Substitutions in a nanobody against a putative pterin-4-alpha-carbinolamine dehydratase

The target is a putative pterin-4-alpha-carbinolamine dehydratase from Cyanophyceae.

Target sequence: MATPAPLSKEELNVALSQISDWSIKDGKLHRQFQFASFVEAFGFMSSVALVAEAAGHHPEWFNVYNRVTIDLTTHDAGGITSKDIELASKVDKLAK

Starting nanobody, numbered sequentially along the chain: EVQLVESGGGLVQAGGSLRLSCVASGIIIRDHDMAWYRQPPGNERDWVATIFDDFTFYADSVKGRFTVSRDNAKNTLYLQMNSLEPEDTATYYCWDRDNEIWGQGTLVTVSS

This is the structural model for those sequences.
């Protein structure tokens, strides 16, 4: 599949209103998640991993105890694309 | 070969409605990040609307008046334009962001 070009600044600003828990940090979509326990955090990460692999688009992330930090970007495009927005939405659903 | 063909443009009075179509070949439109742009006479192309997956986004100038959609069975992208104003006069282009391919455009003229 071709890699889509990055969203324009105008498009991204509008898109962020629809995924409002995410922010831009260092040019990437950024969100931190906090769970009741490490077990819940790891379960979430496991679910995200399966969804990311099915989508062919993977996060940059790390975990400390009950916190998971996720950054999304499309490296080959040099910015944030539709693939990042799509994954962010799926991640949000999994965190609920 | 990827081709995008717009149609449905024409002359309409202010307050009227038009629906633009963009028939795609060489891609499956559901799988692509698609957009509508417009170029007013003598001006640059302006973003109008974007659709991918279940997401739709609109420029502030058209929000609430225009609706982007697609019919995957017909491999066609639509732009429903309501409450048209003379400022909406432009050539409207369909764009496939994945391949960076433009259609040839369809002219919309809104008379006062």
């Amino acid at each position: 599949m071709a890699t889509p070009a990055p969203l324009s600044k105008e498009e991204l600003n509008v898109a962020l209103s629809q995924i409002s828990d995410w922010s831009i940090k260092d040019g990437k979509l950024h969100r931190q998640f906090q769970f009741a326990s490490f077990v819940e955090a790891f379960g979430f990460m496991s679910s995200v991993a399966l969804v990311a692999e099915a989508a062919g688009h993977h996060p940059e992330w790390f975990n400390v105890y009950n916190r998971v930090t996720i950054d999304l970007t499309t490296h080959d495009a040099g910015g944030i694309t539709s693939k990042d927005i799509e994954l962010a939405s799926k991640v949000d659903k999994l965190a609920k | 070969e990827v081709q995008l063909v717009e149609s449905g443009g024409g002359l309409v009075q202010a307050g009227g409605s038009l629906r633009l179509s963009c028939v795609a070949s060489g891609i499956i439109i559901r799988d692509h990040d698609m957009a509508w742009y417009r170029q007013p006479p003598g001006n640059e192309r302006d973003w109008v609307a974007t659709i991918f997956d279940d997401f739709t986004f609109y420029a502030d100038s058209v929000k609430g008046r225009f609706t982007v959609s697609r019919d995957n069975a017909k491999n066609t992208l639509y732009l429903q334009m309501n409450s048209l104003e003379p400022e909406d006069t432009a050539t409207y282009y369909c764009w496939d962001r994945d391949n960076e391919i433009w259609g040839q455009g369809t002219l919309v003229t809104v008379s006062s």

All structures and changes in binding described here are computed predictions, not measurements.

Here's what Phe57Gly does to this binder: it sharply lowers predicted affinity. In the starting design, Phe57 in CDR2 lies against Val14, Ala15 and Gln18 on one of the target's helices. With glycine there, no reliable bound arrangement emerges. Glycine leaves nothing to cover that largely nonpolar patch and also makes the backbone more flexible, either of which could be costly. The starting design remains the current lead.

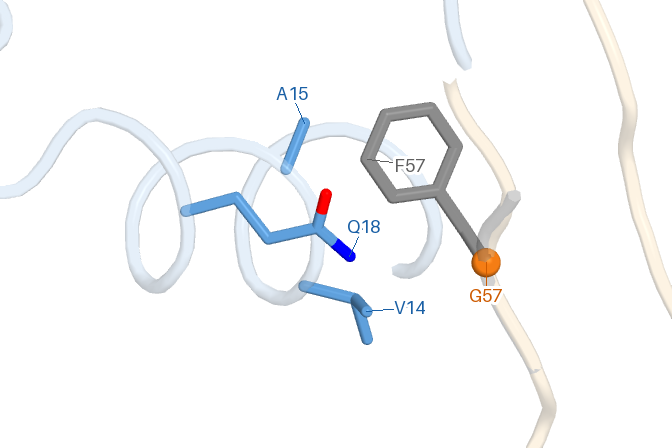
Phe57Gly overlaid on the earlier design's pose near Val14, Ala15 and Gln18, with the old side chain in gray, the new residue in orange and target residues in blue. Each close-up shows one of several predicted models, with close polar atoms joined by dashes; the text goes by what most predictions agree on, which may be fewer bonds.

Were the binder to take on Phe55Leu, the predicted result would be a loss of binding. Phe55, also in CDR2, rests on Ile85, Glu86 and Ser89 of a second target helix. Leucine keeps Ile85 and Glu86 but no longer reaches Ser89. Its neighbors shift too: binder Phe52 trades target Ile85 for Lys83, and binder Phe57 trades Val14 for Ile85. The smaller side chain seems to fill this space less well, so Phe55 stays.

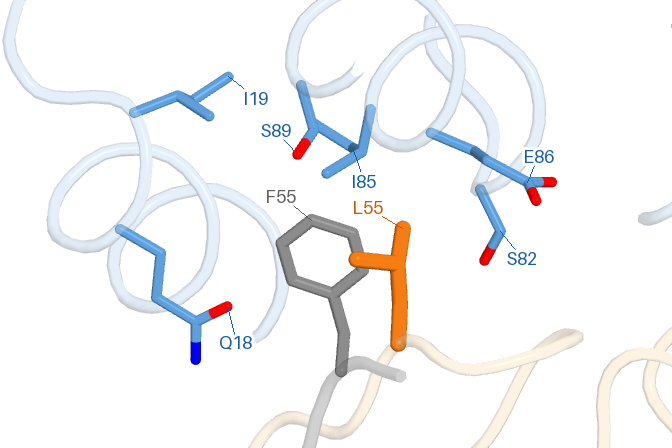
Phe55Leu, shown with target residues including Ile85, Glu86 and Ser89.

When Phe55Trp is applied, the modelled hold on the target should weaken. Tryptophan retains the target's Ile85 and Ser89 and picks up Gln18, but gives up Glu86. Since both a smaller and a larger hydrophobic residue fall short, the site probably cares about the particular size and shape of phenylalanine. The current lead is unchanged.

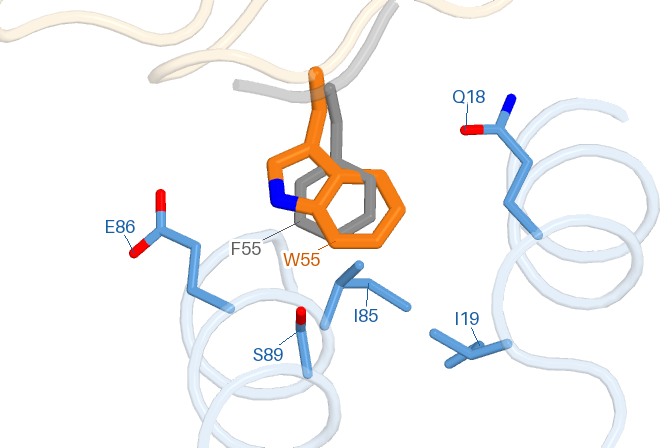
Phe55Trp, shown with target Gln18, Ile19, Ile85, Glu86 and Ser89.

Here's the effect of Arg97Glu: a large drop in predicted affinity. Arg97 in CDR3 forms a salt bridge with target Glu11 and leans on Ala5 in the target's N-terminal loop. The glutamate variant yields no trustworthy complex, so its contacts can't be read. The likely problem is losing the positive partner for Glu11, perhaps made worse by putting another negative charge in its place. Arg97 is kept.

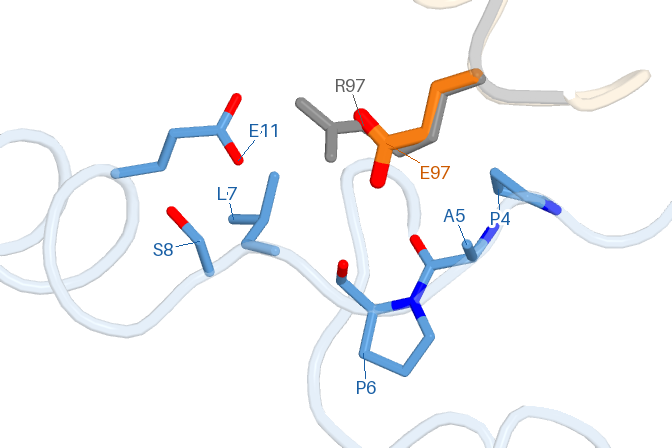
Arg97Glu overlaid on the earlier design's pose, near target Ala5, Pro6, Leu7 and Glu11.

If the binder took on Asp53Arg, little change in binding would be expected. Asp53 in CDR2 sits against target Glu86, an awkward meeting of negative charges, and arginine turns that into a salt bridge. Meanwhile, binder Phe52 and Phe55 both lose target Ile85, with Phe52 gaining Lys83, and binder Phe57 moves from Val14 to Ile85. The disturbed packing may cancel the better charge pairing. The substitution is not carried forward.

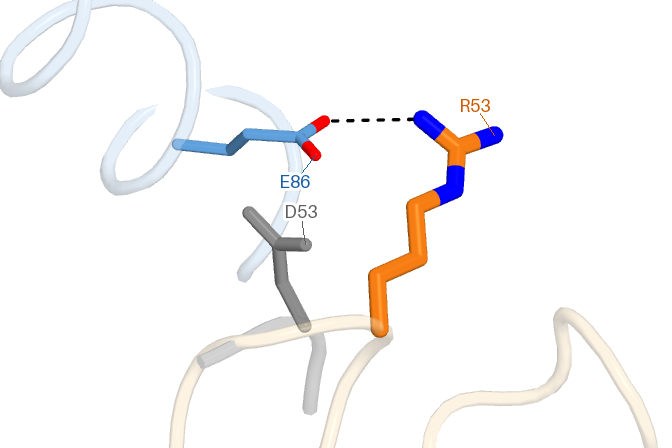
Asp53Arg, shown with target Glu86.

With Glu100Tyr applied, predicted binding weakens greatly. Glu100 in CDR3 only grazes target Ala5, yet the tyrosine variant has no dependable docked position. The original contact doesn't explain so large an effect. A bulky ring might crowd the target's N-terminal loop or alter the shape of CDR3, but that is a guess. The current lead keeps Glu100.

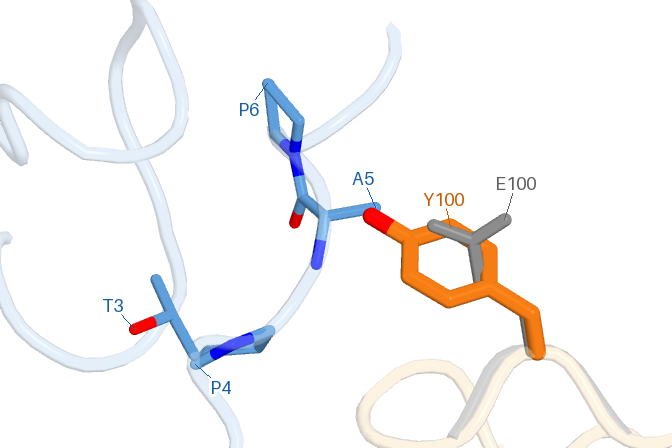
Glu100Tyr overlaid on the earlier design's pose, near target Thr3, Pro4, Ala5 and Pro6.

Here's what Phe52Tyr does: it cuts predicted affinity severely. Phe52 in CDR2 nestles against the target's Ser82, Ile85 and Glu86, and with tyrosine the complex can no longer be modelled with confidence. The only chemical difference is a hydroxyl at the tip of the ring. That suggests a snug site with no room, or no hydrogen-bonding partner, for an extra polar group. Phe52 stays.

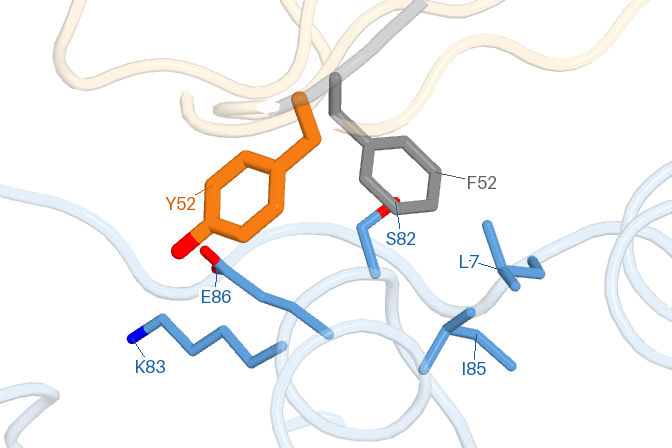
Phe52Tyr, shown with target Leu7, Ser82, Lys83, Ile85 and Glu86.

Were the binder to take on Asp98Asn, the result would be an improvement in predicted binding. Asp98 in CDR3 rests on target Pro4. Asparagine keeps that contact and adds a hydrogen bond to the backbone of target Ala2. The two side chains are nearly the same size, but the amide is neutral and can donate a hydrogen bond. Shedding the charge beside this uncharged stretch of the target may matter as much as the new bond. This variant becomes the current lead.

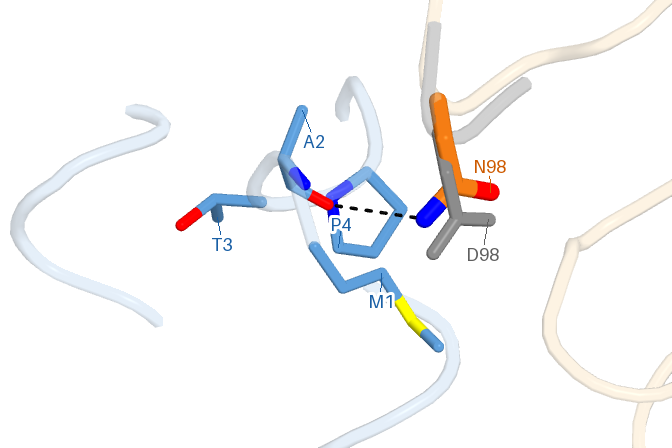
Asp98Asn, shown with target Met1, Ala2, Thr3 and Pro4.

When Asp33Asn is added to that design, the computed interaction with the target weakens markedly. Asp33 in CDR1 hydrogen bonds to target Ser82 and touches Pro4, while lying near the like charge of Glu86. Asparagine merely rests against Ser82, without the hydrogen bond or the Pro4 contact. A carboxylate is a strong acceptor for a serine hydroxyl, and that bond apparently outweighs any repulsion from Glu86. The current lead retains Asp33.

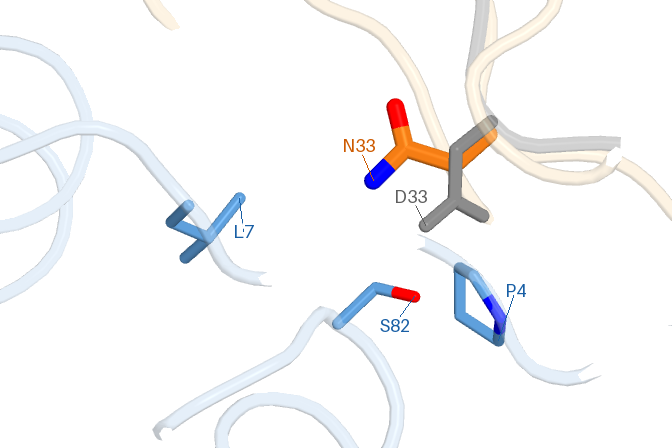
Asp33Asn, shown with target Pro4, Leu7 and Ser82.

Here's what happens with Asn98Tyr: predicted affinity goes down. Tyrosine spreads along the target's Met1, Ala2, Thr3 and Pro4, but the hydrogen bond that asparagine makes to the Ala2 backbone is gone. Touching more of the target doesn't pay here, possibly because a large ring is a poor fit against a chain end that is likely to be mobile. Asn98 stays.

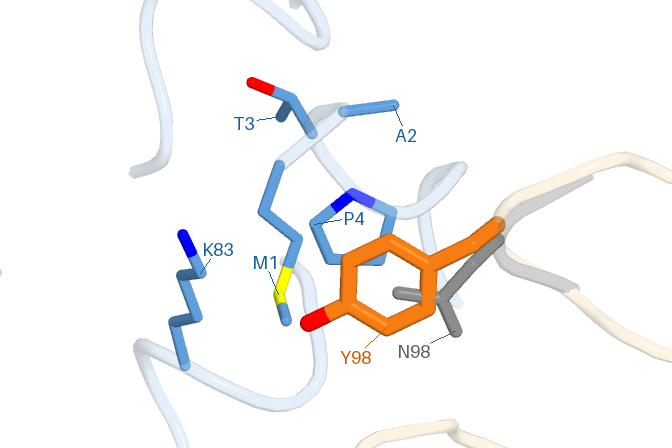
Asn98Tyr, shown with target Met1, Ala2, Thr3, Pro4 and Lys83.

Should the binder take on Arg97Tyr, a major loss of binding is predicted. Arginine's salt bridge with target Glu11 and its packing on Ala5 give way to a model with no convincing binding position. Tyrosine is large and uncharged, so neither bulk nor avoiding a negative charge is enough. Taken with the glutamate result, this points to a need for arginine's positive charge and reach. The current lead stands.

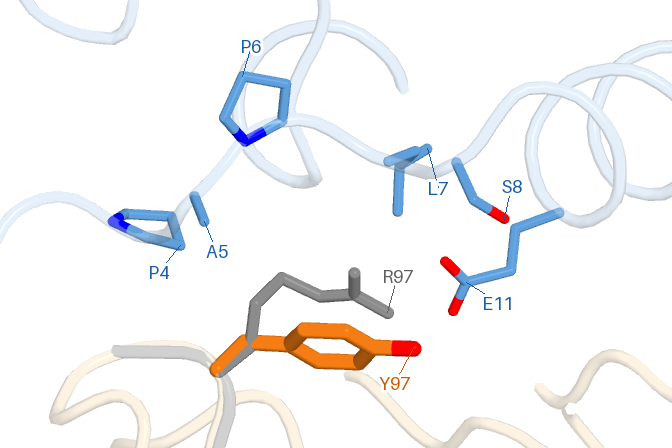
Arg97Tyr overlaid on the earlier design's pose, near target Ala5, Pro6, Leu7 and Glu11.

When Asp53Gly is applied, binding is expected to strengthen. The aspartate that pressed against target Glu86 is gone, and glycine makes only glancing contact there. Binder Asp33 also stops registering as close to Glu86. Relief of charge repulsion is a plausible reason, though arginine removed the same clash without a gain. Glycine may do better because it leaves the neighboring phenylalanines' packing intact, or because it suits the turn of CDR2. The current lead now carries Asp98Asn+Asp53Gly.

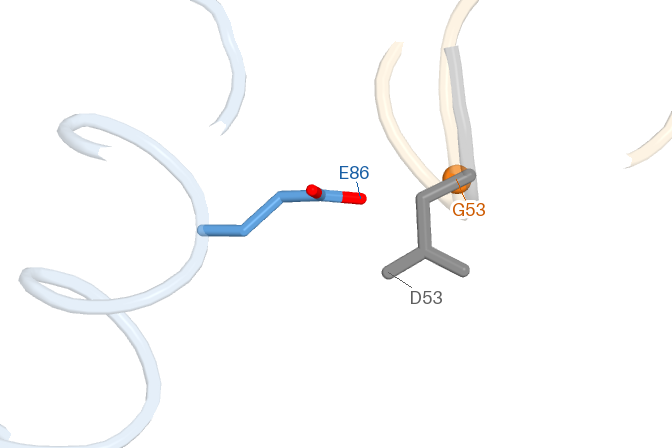
Asp53Gly, shown with target Glu86.

Here's what Asp31Asn does to this binder: it leaves predicted affinity about where it was. Position 31 in CDR1 touches Met1, at the very start of the target, as either aspartate or asparagine. With no hydrogen bond or salt bridge to the target at stake, the charge seems to matter little at this edge of the interface. The substitution is not adopted.

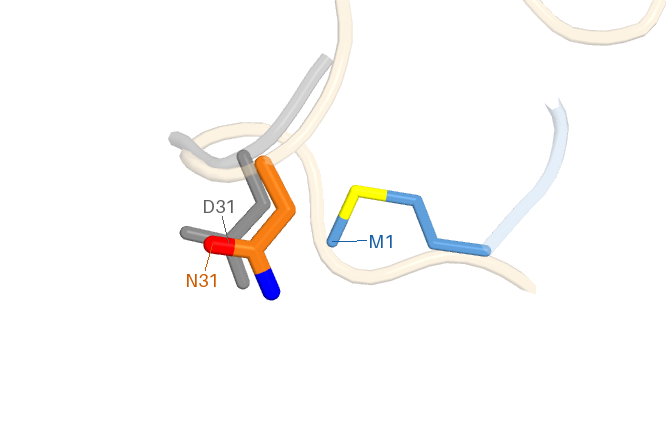
Asp31Asn, shown with target Met1.

Were the binder to take on Thr56Ile, there would be essentially no change in computed binding. Thr56 in CDR2 hydrogen bonds to target Gln18 through its own backbone, and isoleucine does the same. A main-chain bond can survive a side-chain swap, which probably explains why trading a hydroxyl for more hydrocarbon makes so little difference. The current lead keeps Thr56.

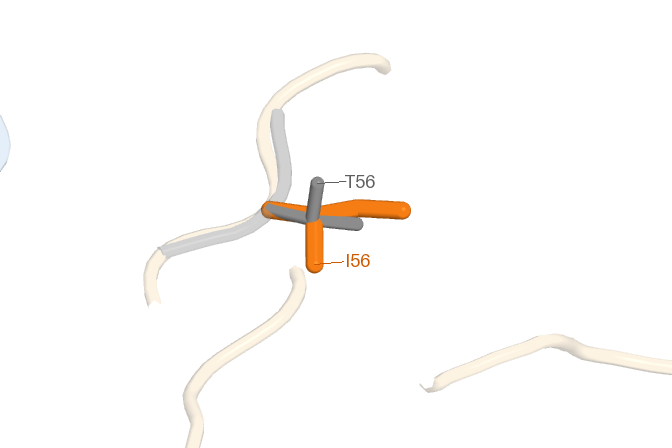
Thr56Ile, with no target residue close enough to be drawn.

Once Phe57Leu is applied, the predicted grip on the target tightens. Leucine holds on to the target's Val14 and Ala15 and exchanges Gln18 for Glu11. Elsewhere, binder Phe55 gains target Ile19, and binder Arg97 replaces its packing on Pro4 and Ala5 with hydrogen bonding to the Ala5 backbone, although binder Asp33 is again near Glu86. Read alongside the glycine result, this suggests that position 57 needs a hydrophobic side chain, and that a compact one lets the surrounding interface settle better than a ring does. The current lead becomes Asp98Asn+Asp53Gly+Phe57Leu.

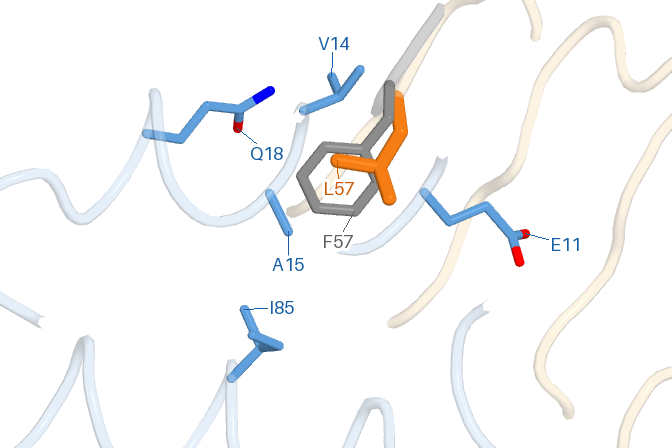
Phe57Leu, shown with target Glu11, Val14, Ala15, Gln18 and Ile85.

Here's the result of Thr50Val: predicted affinity is roughly unchanged. Thr50 in CDR2 hydrogen bonds to target Glu11, whereas valine, similar in shape but lacking the hydroxyl, hardly meets it. Binder Arg97 goes back to packing on Pro4 and Ala5 in place of hydrogen bonding to Ala5, and binder Asp33 moves away from Glu86. The threonine's bond looks dispensable, perhaps because Arg97 still pairs with Glu11. With nothing gained, Thr50 stays.

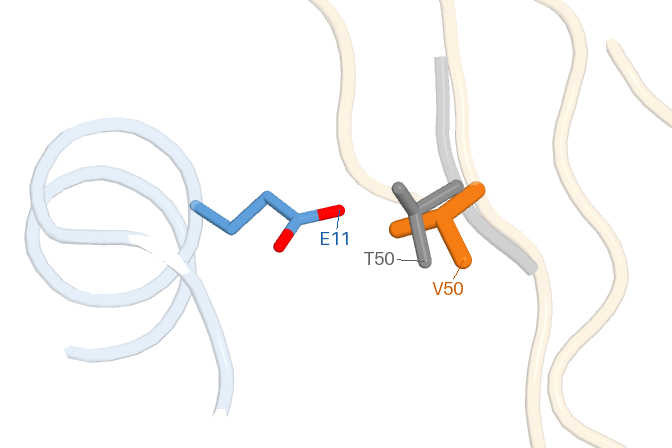
Thr50Val, shown with target Glu11.

If the binder took on Asn98Ile, modelled binding would stay about the same. Isoleucine packs against target Ala2 and Pro4 without asparagine's hydrogen bond. Binder Arg97 gains packing on Pro4 and Ala5 but loses its main-chain bond to Ala5, while binder Asp33 draws away from Pro4 and Glu86. So the Ala2 hydrogen bond isn't essential. Across aspartate, asparagine, tyrosine and isoleucine, the apparent preference is for a neutral side chain of moderate size. Asn98 is retained.

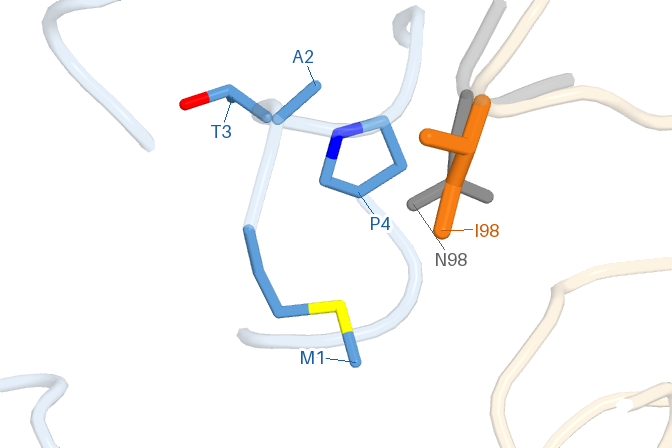
Asn98Ile, shown with target Met1, Ala2, Thr3 and Pro4.

When Asp33Ile is applied, the interaction is predicted to weaken drastically. Isoleucine still touches the target's Pro4 and Ser82 but cannot hydrogen bond to the serine's hydroxyl. The effect spreads to CDR3, where Arg97 loses its hydrogen bonds to target Ala5 and Asn98 loses its bond to Ala2. Both replacements for Asp33 forfeit the Ser82 bond and both fare much worse, which supports the carboxylate as an anchor. The current lead keeps Asp33.

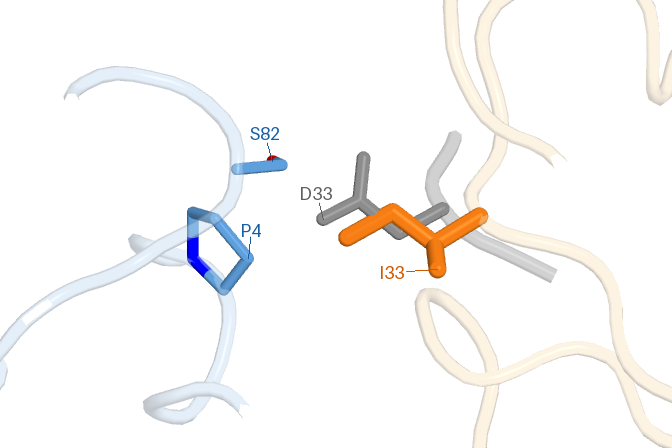
Asp33Ile, shown with target Pro4 and Ser82.

The best design overall is the starting nanobody with Asp53Gly+Phe57Leu+Asp98Asn. It is predicted to bind far better than the start, and its interface is modelled with confidence.

Final sequence: EVQLVESGGGLVQAGGSLRLSCVASGIIIRDHDMAWYRQPPGNERDWVATIFGDFTLYADSVKGRFTVSRDNAKNTLYLQMNSLEPEDTATYYCWDRNNEIWGQGTLVTVSS

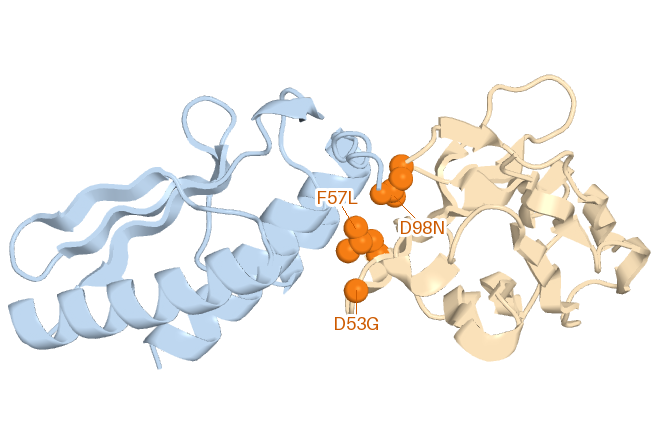
The whole final complex, with the target in pale blue, the binder in pale orange and the changes Asp53Gly, Phe57Leu and Asp98Asn as orange spheres.

For this target, the predictions favor a binder with two charged anchors and closely fitted hydrophobic packing. The anchors are Asp33, hydrogen bonded to target Ser82, and Arg97, which pairs with target Glu11 and bonds to the backbone of Ala5 and Pro6. The packing comes from phenylalanines at binder positions 52 and 55 against the target helix bearing Ile85, and from leucine at 57 against target Val14 and Ala15. Framework Trp47 also covers target Glu10, Glu11 and Val14, though no trial tests it. Around this core, the models prefer glycine at binder position 53, beside target Glu86, and a medium-sized neutral residue at 98, beside target Ala2 and Pro4. Binder positions 31, 50 and 56 tolerate the conservative changes tried.

What the predictions disfavor is replacing either anchor, adding a hydroxyl to Phe52, resizing Phe55, stripping the side chain from position 57, leaving aspartate at 53 or 98, or putting tyrosine at 98 or 100. A new salt bridge or a wider footprint is not enough by itself, and the gains here seem to come from shedding ill-placed charge and refining fit while the anchors stay in place.